Tuning an antibody against a DUF5783 family protein

The target was a DUF5783 family protein, or possibly one domain of it. Its site was largely acidic, spanning helical residues such as Glu11, Tyr14, Phe18, Asp45 and Glu51, strand residues Glu53, Tyr55 and Asp65, and a loop from Leu66 to Glu68.

Target sequence: MTAKFDPEKFEDKYANYFTELQQAYKQAFDVMKDRFDNELVHAIDQQILNESEPYYEGDGQFRIDLPEEPADRIQGVVVADEKVEQVLEHYVEELKRQHRRVFGLDD

The binder was an antibody Fv, with its heavy and light chains each numbered sequentially.

Starting design: VH: QVQLVESGGGLVKPGGSLRLSCAASGFPVGIFRMTWIRQAPGQGLEWVSYINPFRGSTYYADSVKGRFTISRDNAKNSLFLQMNSLRVEDTAVYYCARDYDHRALAVWGQGTTVTVSS VL: DIQMTQSPSSLSASVGDRVTITCRASQSSSSYFNWYQQKPGKAPKLLIYAASKLKSGVPSRFSGSGSGTDFTLTISSLQPEDFATYYCQQGRLGSGSTFGQGTRLEIK

This is the structural model for those sequences.
């Protein structure tokens, strides 16, 4: 709960940090819904980010890997690819921020 | 301590059905991406299907899409592969595996053999 | 779809030899490239993940290298227990994995 983040434990992240990962994704989703169109944010979460993967890069920094051609994965929402990519870029930055926050690495 | 055990293989005629099971121990199956891989006699490895953690979205190889269904039961801590409309080319050893970092497969079961023959 | 060309398809070698197996992917992704060993009648065993990372418990004589589309597994000094079939694998997020056809390593 308040235990210090251990980068070696993040190598097996779902076994060691499942709850924290859920929380980071949930908190990023809530922030993004307040900033952007709710229907688009929901589609990005369900259709792109369901295949995303967080990695720790050291020095309190995270990387979020995305599936290829992420905008092409959106179905059921009328939106330009450029808009999907724009919102997704902000979403990825929010995911990084929330991972830092959840693991007590925000400075 | 971490283990996967497949069962449910056997001999079946073309057009028939089988349901494969994969019992997991030492970890909860629902928090990992779980994968079926098959290997035809004397041949290489072929990815069949995976199911994602959490919401459980699924993906299938083109060769099995529409005929096979991957599922899991978190209460039984088990993964399943329902195989319908079986063909001779589905003959293989079927492995279940747990995804590891970078889409690697670090935990494998021993495999269960499916033979489709008239 | 990703295509994987693994070479050679088979190789004869002696204990103590340095062995190199190569794999060419049709699309670049060094972070999602992995190597497996399989012995007859057994499930595959992960050796190398993310192109060059050694899985815990795997002997240090195994190493992986490469980037882009060209990847290599090296065994620096072959041991009797290393005679097996080796597979490369490339995965992507939101897609299935692709395996090479395998390299059968046999005792000379």
């Amino acid at each position: 709960m308040t235990a210090k983040f251990d980068p070696e434990k993040f190598e097996d992240k779902y076994a060691n940090y499942f709850t924290e990962l859920q929380q980071a994704y949930k908190q990023a989703f809530d922030v993004m819904k307040d900033r952007f169109d709710n229907e688009l944010v929901h589609a990005i979460d369900q259709q792109i980010l369901n295949e995303s993967e967080p990695y720790y890069e050291g020095d309190g920094q995270f990387r979020i890997d995305l599936p290829e051609e992420p905008a092409d994965r959106i179905q059921g929402v009328v939106v330009a690819d450029e808009k999907v990519e724009q919102v997704l870029e902000h979403y990825v930055e929010e995911l990084k921020r929330q991972h830092r926050r959840v693991f007590g690495l925000d400075d | 301590q971490v283990q996967l055990v497949e069962s449910g293989g056997g001999l079946v005629k073309p057009g028939g059905s089988l349901r494969l099971s994969c019992a997991a121990s030492g970890f909860p199956v629902g928090i990992f991406r779980m994968t079926w891989i098959r290997q035809a006699p004397g041949q290489g490895l072929e990815w069949v299907s995976y199911i994602n953690p959490f919401r459980g979205s699924t993906y299938y190889a083109d060769s099995v899409k529409g005929r096979f269904t991957i599922s899991r039961d978190n209460a039984k801590n088990s993964l399943f592969l329902q195989m319908n409309s079986l063909r001779v080319e589905d003959t293989a050893v079927y492995y279940c595996a747990r995804d590891y970092d970078h889409r690697a497969l670090a935990v494998w079961g021993q495999g269960t053999t499916v033979t489709v023959s008239s | 779809d990703i295509q994987m060309t693994q070479s050679p398809s088979s190789l004869s070698a002696s204990v103590g030899d340095r062995v190199t197996i190569t794999c060419r992917a049709s699309q670049s992704s060094s972070s999602y490239f992995n190597w497996y060993q399989q012995k007859p009648g057994k499930a595959p065993k992960l050796l190398i993940y993310a192109a060059s990372k050694l899985k815990s418990g795997v002997p240090s004589r195994f190493s992986g290298s490469g980037s882009g589309t060209d990847f290599t597994l090296t065994i620096s000094s072959l041991q009797p227990e290393d005679f097996a079939t080796y597979y490369c694998q490339q995965g992507r997020l939101g897609s299935g994995s692709t395996f090479g056809q395998g390299t059968r390593l046999e005792i000379k």

All structures and effects on binding here came from prediction, so they are plausible guesses and not measurements. Each trial altered the best design so far, called the reference, and was compared with it.

Trial 1 put histidine in place of heavy Tyr50, in CDR-H2, and was computed to be neutral. The tyrosine's hydrogen bond to target Glu51 disappeared, and histidine found no steady partner. Heavy Ser57 switched its hydrogen bond from target Asn50 to Glu51, which may have compensated. The reference stayed as it was.

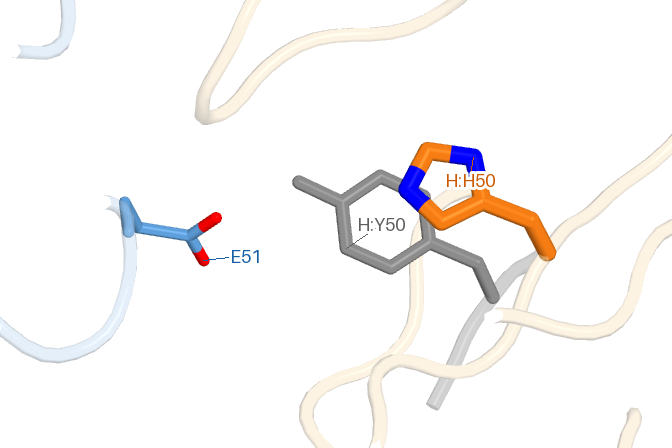
Histidine in place of heavy Tyr50 near target Glu51, with the old side chain gray, the new one orange and the target blue. Each close-up shows one of several predicted models, with close polar atoms joined by dashes; only those that persist from model to model count as bonds in the text.

In trial 2, tyrosine in place of heavy His102, in CDR-H3, came out about level by the score. Either ring rested against target Tyr55. The new residue added a backbone hydrogen bond there, while heavy Phe32 lost touch with target Ala15. The substitution was not kept.

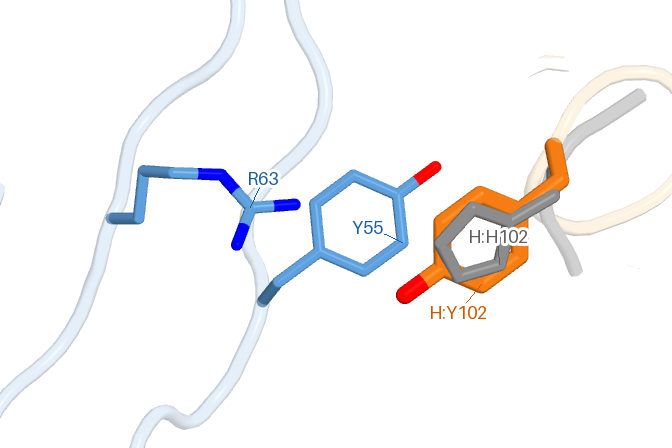
Tyrosine in place of heavy His102, with target Tyr55 and Arg63.

Isoleucine in place of heavy Tyr100, in trial 3, was expected neither to help nor to hurt. This CDR-H3 tyrosine had only grazed target Glu11, so there was presumably little to lose. Isoleucine made no lasting contact, although heavy His102 gained a backbone hydrogen bond to target Tyr55. Tyrosine stayed.

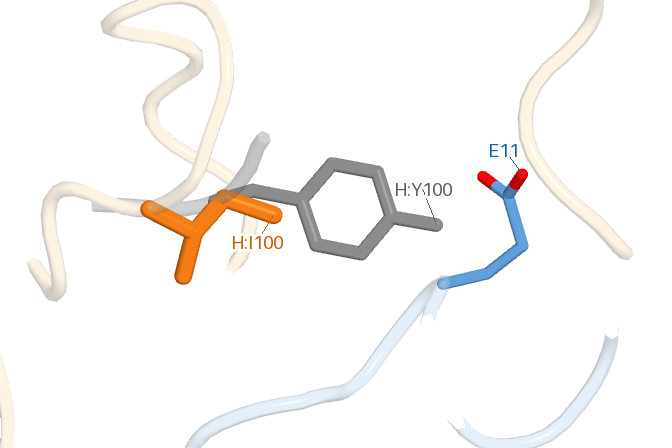
Isoleucine in place of heavy Tyr100, with target Glu11.

Trial 4 combined methionine in place of heavy Phe32 with asparagine in place of light Leu93, and was computed to be unfavorable. In CDR-H1, methionine kept the contact with target Tyr14 but missed Ala15. In CDR-L3, leucine had lain across target Glu53, Asp65, Leu66 and Pro67, whereas the polar asparagine reached only Pro67. Thinner packing at either place could explain the result, despite a new contact between heavy Phe54 and target Tyr14. Both substitutions were dropped.

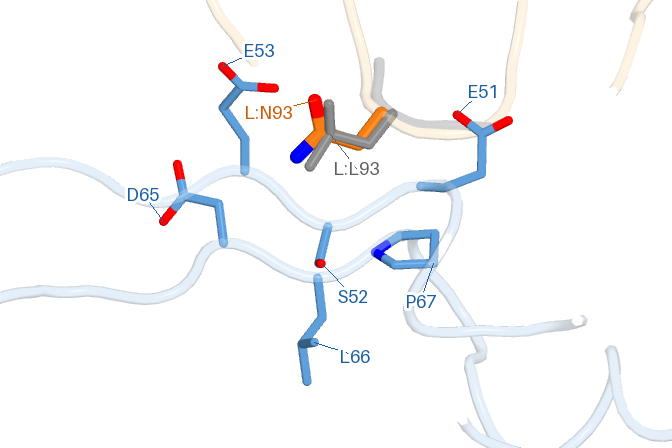
Asparagine in place of light Leu93, with target Glu53, Asp65, Leu66 and Pro67.

Trial 5 put proline in place of heavy Ile31 and asparagine in place of heavy Pro53, and was far superior by the score. Proline leaned on target Phe18 as isoleucine had, and heavy position 53 had no stable target contact before or after. The gains came elsewhere: heavy Asn52 hydrogen-bonded to the backbone of target Asn50, and light Lys53 formed a salt bridge with target Glu11. Proline restricts the backbone, so adding it to CDR-H1 and removing it from CDR-H2 may have settled the loops differently. Neither substitution could be credited alone, and both entered the new reference.

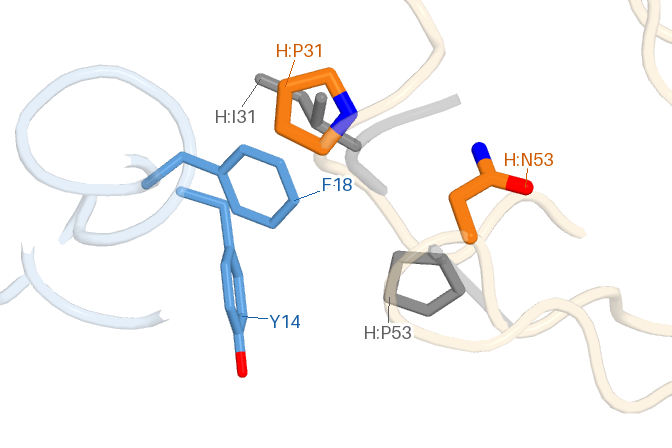
Proline in place of heavy Ile31 and asparagine in place of heavy Pro53, with target Tyr14 and Phe18.

With asparagine in place of light Ser29, trial 6 was computed to make little difference. The CDR-L1 serine's hydrogen bond to target Glu68 vanished, while heavy His102 picked up a backbone hydrogen bond to target Tyr55. The serine's bond thus seemed dispensable, but the reference was unchanged.

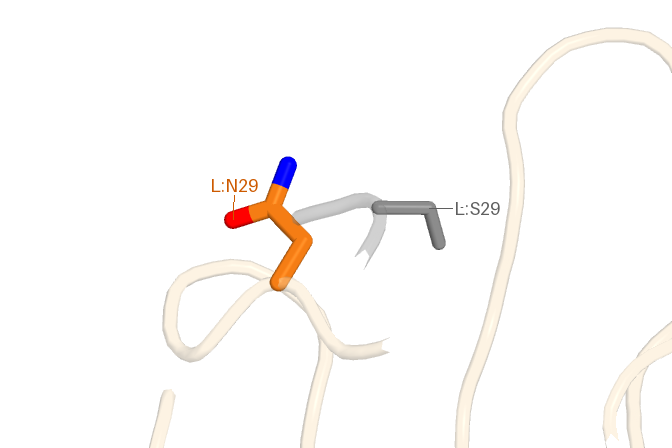
Asparagine in place of light Ser29, with the old binder overlaid on the new pose and no target residue near enough to draw.

Threonine in place of light Arg92 and lysine in place of light Leu93, together in trial 7, were expected to hurt greatly. Threonine gave up the arginine's salt bridge to target Glu68. Lysine formed one with target Asp65, but of the leucine's packing it preserved only that against Pro67. Moving the positive charge along CDR-L3 apparently did not repay these losses, even with a new hydrogen bond from heavy Arg33 to the backbone of target Ser52. Neither was kept.

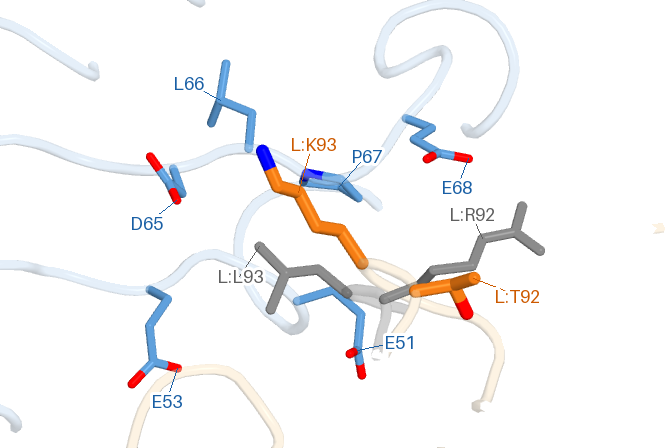
Threonine in place of light Arg92 and lysine in place of light Leu93, with target Asp65, Pro67 and Glu68.

Trial 8, with threonine in place of heavy Ser57 and alanine in place of light Tyr32, was inferior by the score. Threonine retained a hydroxyl and the hydrogen bond to target Asn50. Alanine lost everything the CDR-L1 tyrosine had supplied: packing against target Tyr55 and hydrogen bonds to it and to Asp65. That made alanine the likelier cause, though it was not tested alone. The pair was discarded.

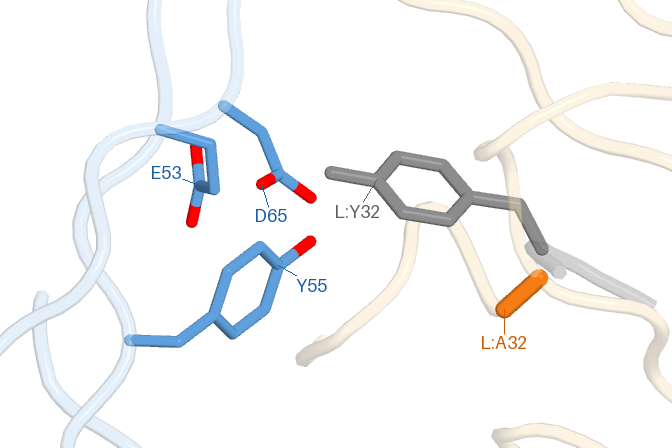
Alanine in place of light Tyr32, with target Glu53, Tyr55 and Asp65.

In trial 9, leucine in place of light Tyr49 and phenylalanine in place of light Leu93 were computed to be strongly unfavorable. Lacking a hydroxyl, leucine could not maintain the framework tyrosine's hydrogen bond to target Glu11. Phenylalanine kept target Glu53 and Pro67, reached Glu51 and made a backbone hydrogen bond to Arg73, but left Asp65 and Leu66. The ring may have fitted this patch poorly, or the lost Glu11 bond may have mattered more. The reference stood.

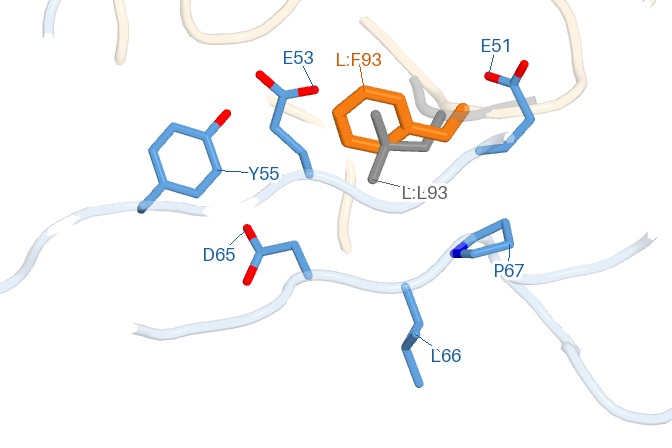
Phenylalanine in place of light Leu93, with target Glu51, Glu53, Asp65, Leu66 and Pro67.

Leucine in place of heavy Asp101, in trial 10, was expected to hurt. It traded a CDR-H3 salt bridge with target Lys13 for packing against target Glu11, Glu53 and Tyr55. Heavy Tyr100 gained contacts from target Asp12 to Tyr14, but heavy Arg98 lost its salt bridge to Asp12, and light Tyr49 and Lys53 both let go of Glu11. Extra packing seemed a poor exchange for this polar network, and aspartate stayed.

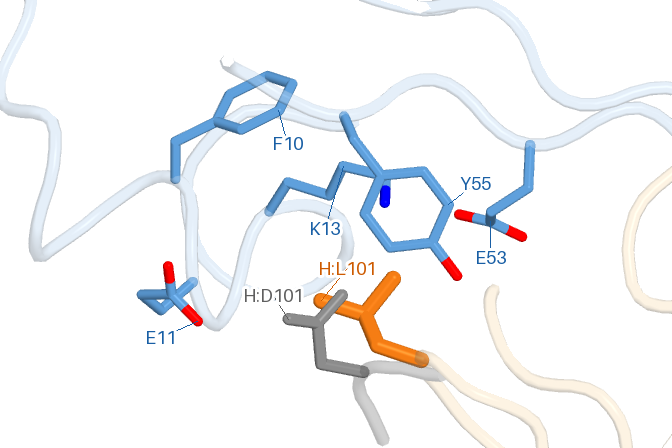
Leucine in place of heavy Asp101, with target Glu11, Lys13, Glu53 and Tyr55.

Trial 11 paired leucine in place of heavy Phe32 with histidine in place of light Gly94, and was far inferior by the score. Leucine touched target Tyr14 but not Ala15. Histidine met target Glu51, Glu68 and Arg73, hydrogen-bonding to the arginine, but the glycine's backbone bond to Glu51 was gone. Salt bridges from heavy Arg33 to Glu51 and light Lys53 to target Glu11 also broke, although CDR-H3 gained hydrogen bonds to Glu11. A bulky side chain may have disturbed the fit around Glu51, but the blame could not be divided. Both were dropped.

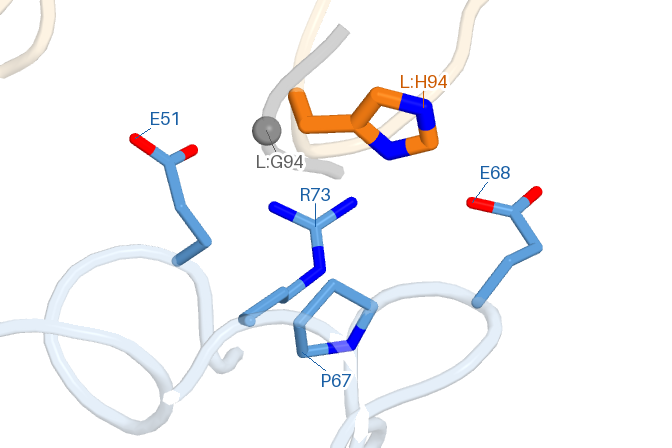
Histidine in place of light Gly94, with target Glu51, Pro67, Glu68 and Arg73.

Glycine in place of light Ser29 and isoleucine in place of light Leu93 were computed to be unfavorable in trial 12. Glycine merely brushed target Glu68, and isoleucine packed against target Glu51 instead of Glu53. Heavy Arg103 gained a salt bridge to Glu53, but heavy Arg33 and light Gly94 lost their bonds to Glu51, and heavy Arg98 its bridge to target Asp12. Since the serine's bond had been expendable earlier, isoleucine's different branching or glycine's flexibility seemed likelier causes. Neither was carried forward.

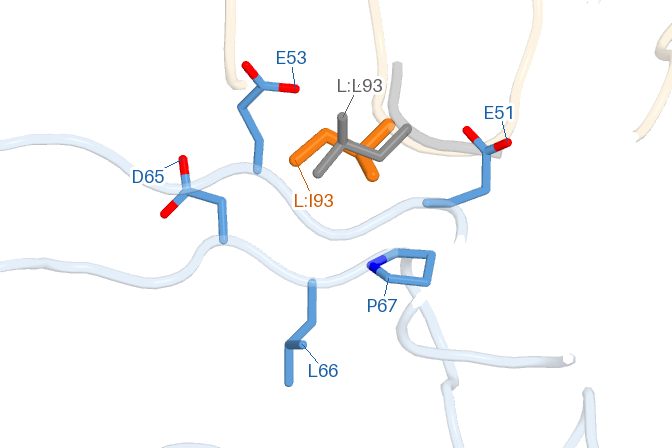
Isoleucine in place of light Leu93, with target Glu51, Glu53, Asp65, Leu66 and Pro67.

Trial 13 put glutamate in place of heavy Arg33, in CDR-H1, and was expected to hurt badly. Arginine had formed salt bridges with target Glu51 and Glu53. Glutamate removed them and set a negative charge beside Glu51, probably turning attraction into repulsion. Arginine was retained.

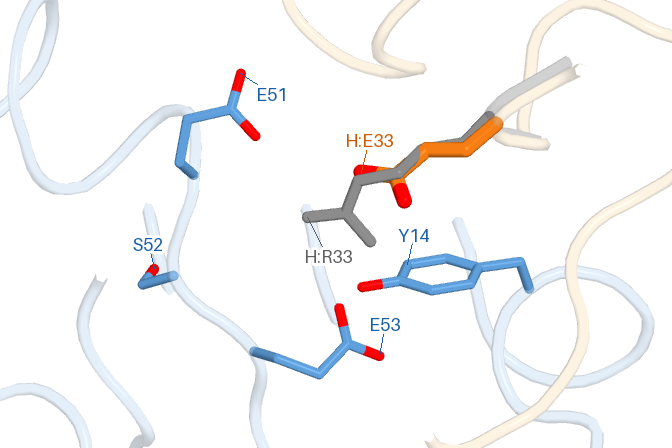
Glutamate in place of heavy Arg33, with target Glu51 and Glu53.

In trial 14, valine in place of both heavy Phe32 and light Leu93 was inferior by the score. The heavy valine still touched target Tyr14 and Ala15. The light valine, shorter than leucine, lost target Glu53 and Asp65 and met Glu51, whose hydrogen bonds from heavy Tyr59 and light Gly94 disappeared. The contacts pointed toward the light substitution without isolating it, and both were set aside.

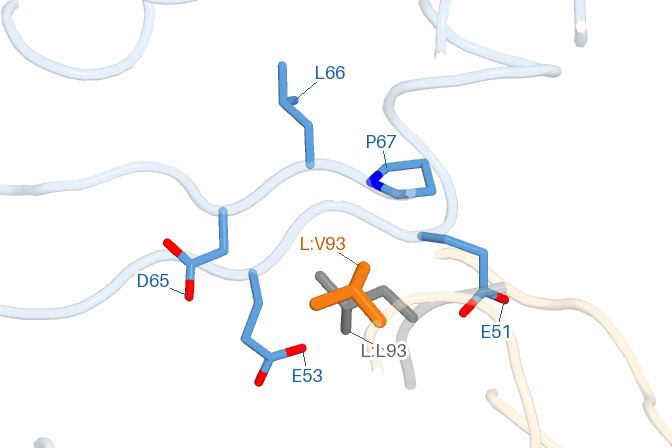
Valine in place of light Leu93, with target Glu51, Glu53, Asp65, Leu66 and Pro67.

Tyrosine in place of heavy Arg55, in trial 15, was computed to be favorable. The CDR-H2 arginine had formed a salt bridge with target Asp45. Tyrosine hydrogen-bonded to that same aspartate and also lay against Asp45, Gln46 and Asn50. Broader contact with this helix plausibly outweighed the lost charge pair, and the design became the reference.

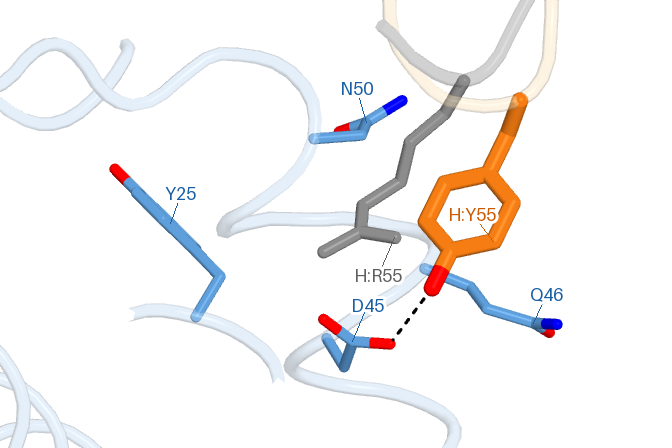
Tyrosine in place of heavy Arg55, with target Asp45, Gln46 and Asn50.

Trial 16 put aspartate in place of light Ser31 and was essentially tied by the score. Neither residue engaged the target steadily from this CDR-L1 position, which may be why the added negative charge was tolerated. Serine stayed.

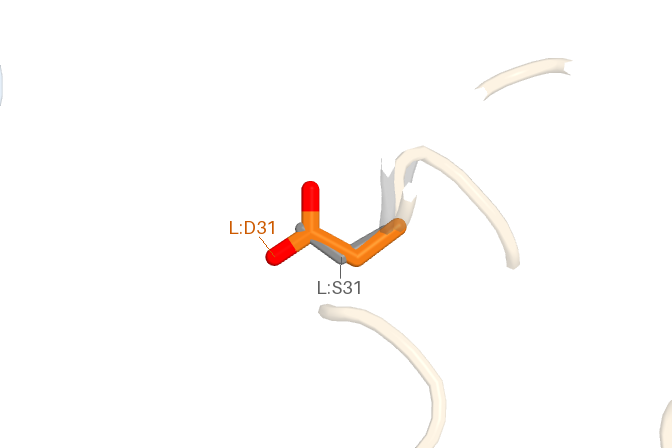
Aspartate in place of light Ser31, with no target residue near enough to draw.

The best design overall came from trial 15 and carried heavy Pro31, Asn53 and Tyr55, with the light chain unchanged. It was far superior to the start by the score, and its interface was predicted with confidence.

Final design: VH: QVQLVESGGGLVKPGGSLRLSCAASGFPVGPFRMTWIRQAPGQGLEWVSYINNFYGSTYYADSVKGRFTISRDNAKNSLFLQMNSLRVEDTAVYYCARDYDHRALAVWGQGTTVTVSS VL: DIQMTQSPSSLSASVGDRVTITCRASQSSSSYFNWYQQKPGKAPKLLIYAASKLKSGVPSRFSGSGSGTDFTLTISSLQPEDFATYYCQQGRLGSGSTFGQGTRLEIK

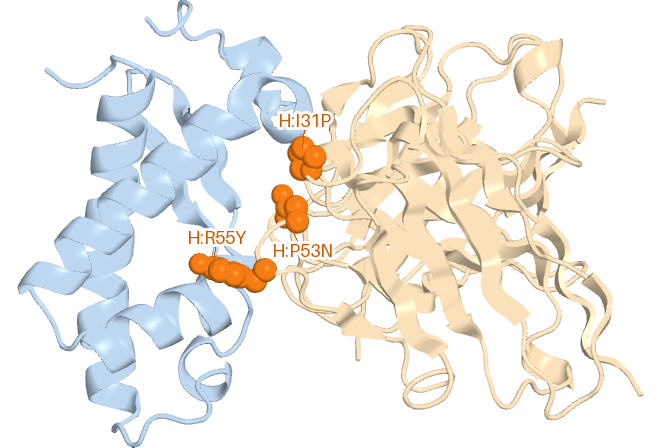
The final complex, with the target pale blue, the binder pale orange and the side chains that differ from the start as orange spheres.

For this target, the predictions favored a positive charge at heavy 33 facing target Glu51 and Glu53, a negative one at heavy 101 facing target Lys13, and a tyrosine at heavy 55 that both packed and hydrogen-bonded at target Asp45. They also favored heavy Pro31 and Asn53 as a pair. Evidence from combined substitutions, which was less certain, supported keeping heavy Phe32 against target Tyr14 and Ala15, light Tyr32 and Tyr49 as hydrogen-bonding aromatics, light Arg92 opposite target Glu68, leucine at light 93 and glycine at light 94. Heavy 50, 100 and 102 and light 29 and 31 each tolerated a change. What the predictions disfavored was an acid beside target Glu51, reshaping light 92 to 94, and giving up a polar network for nonpolar packing alone.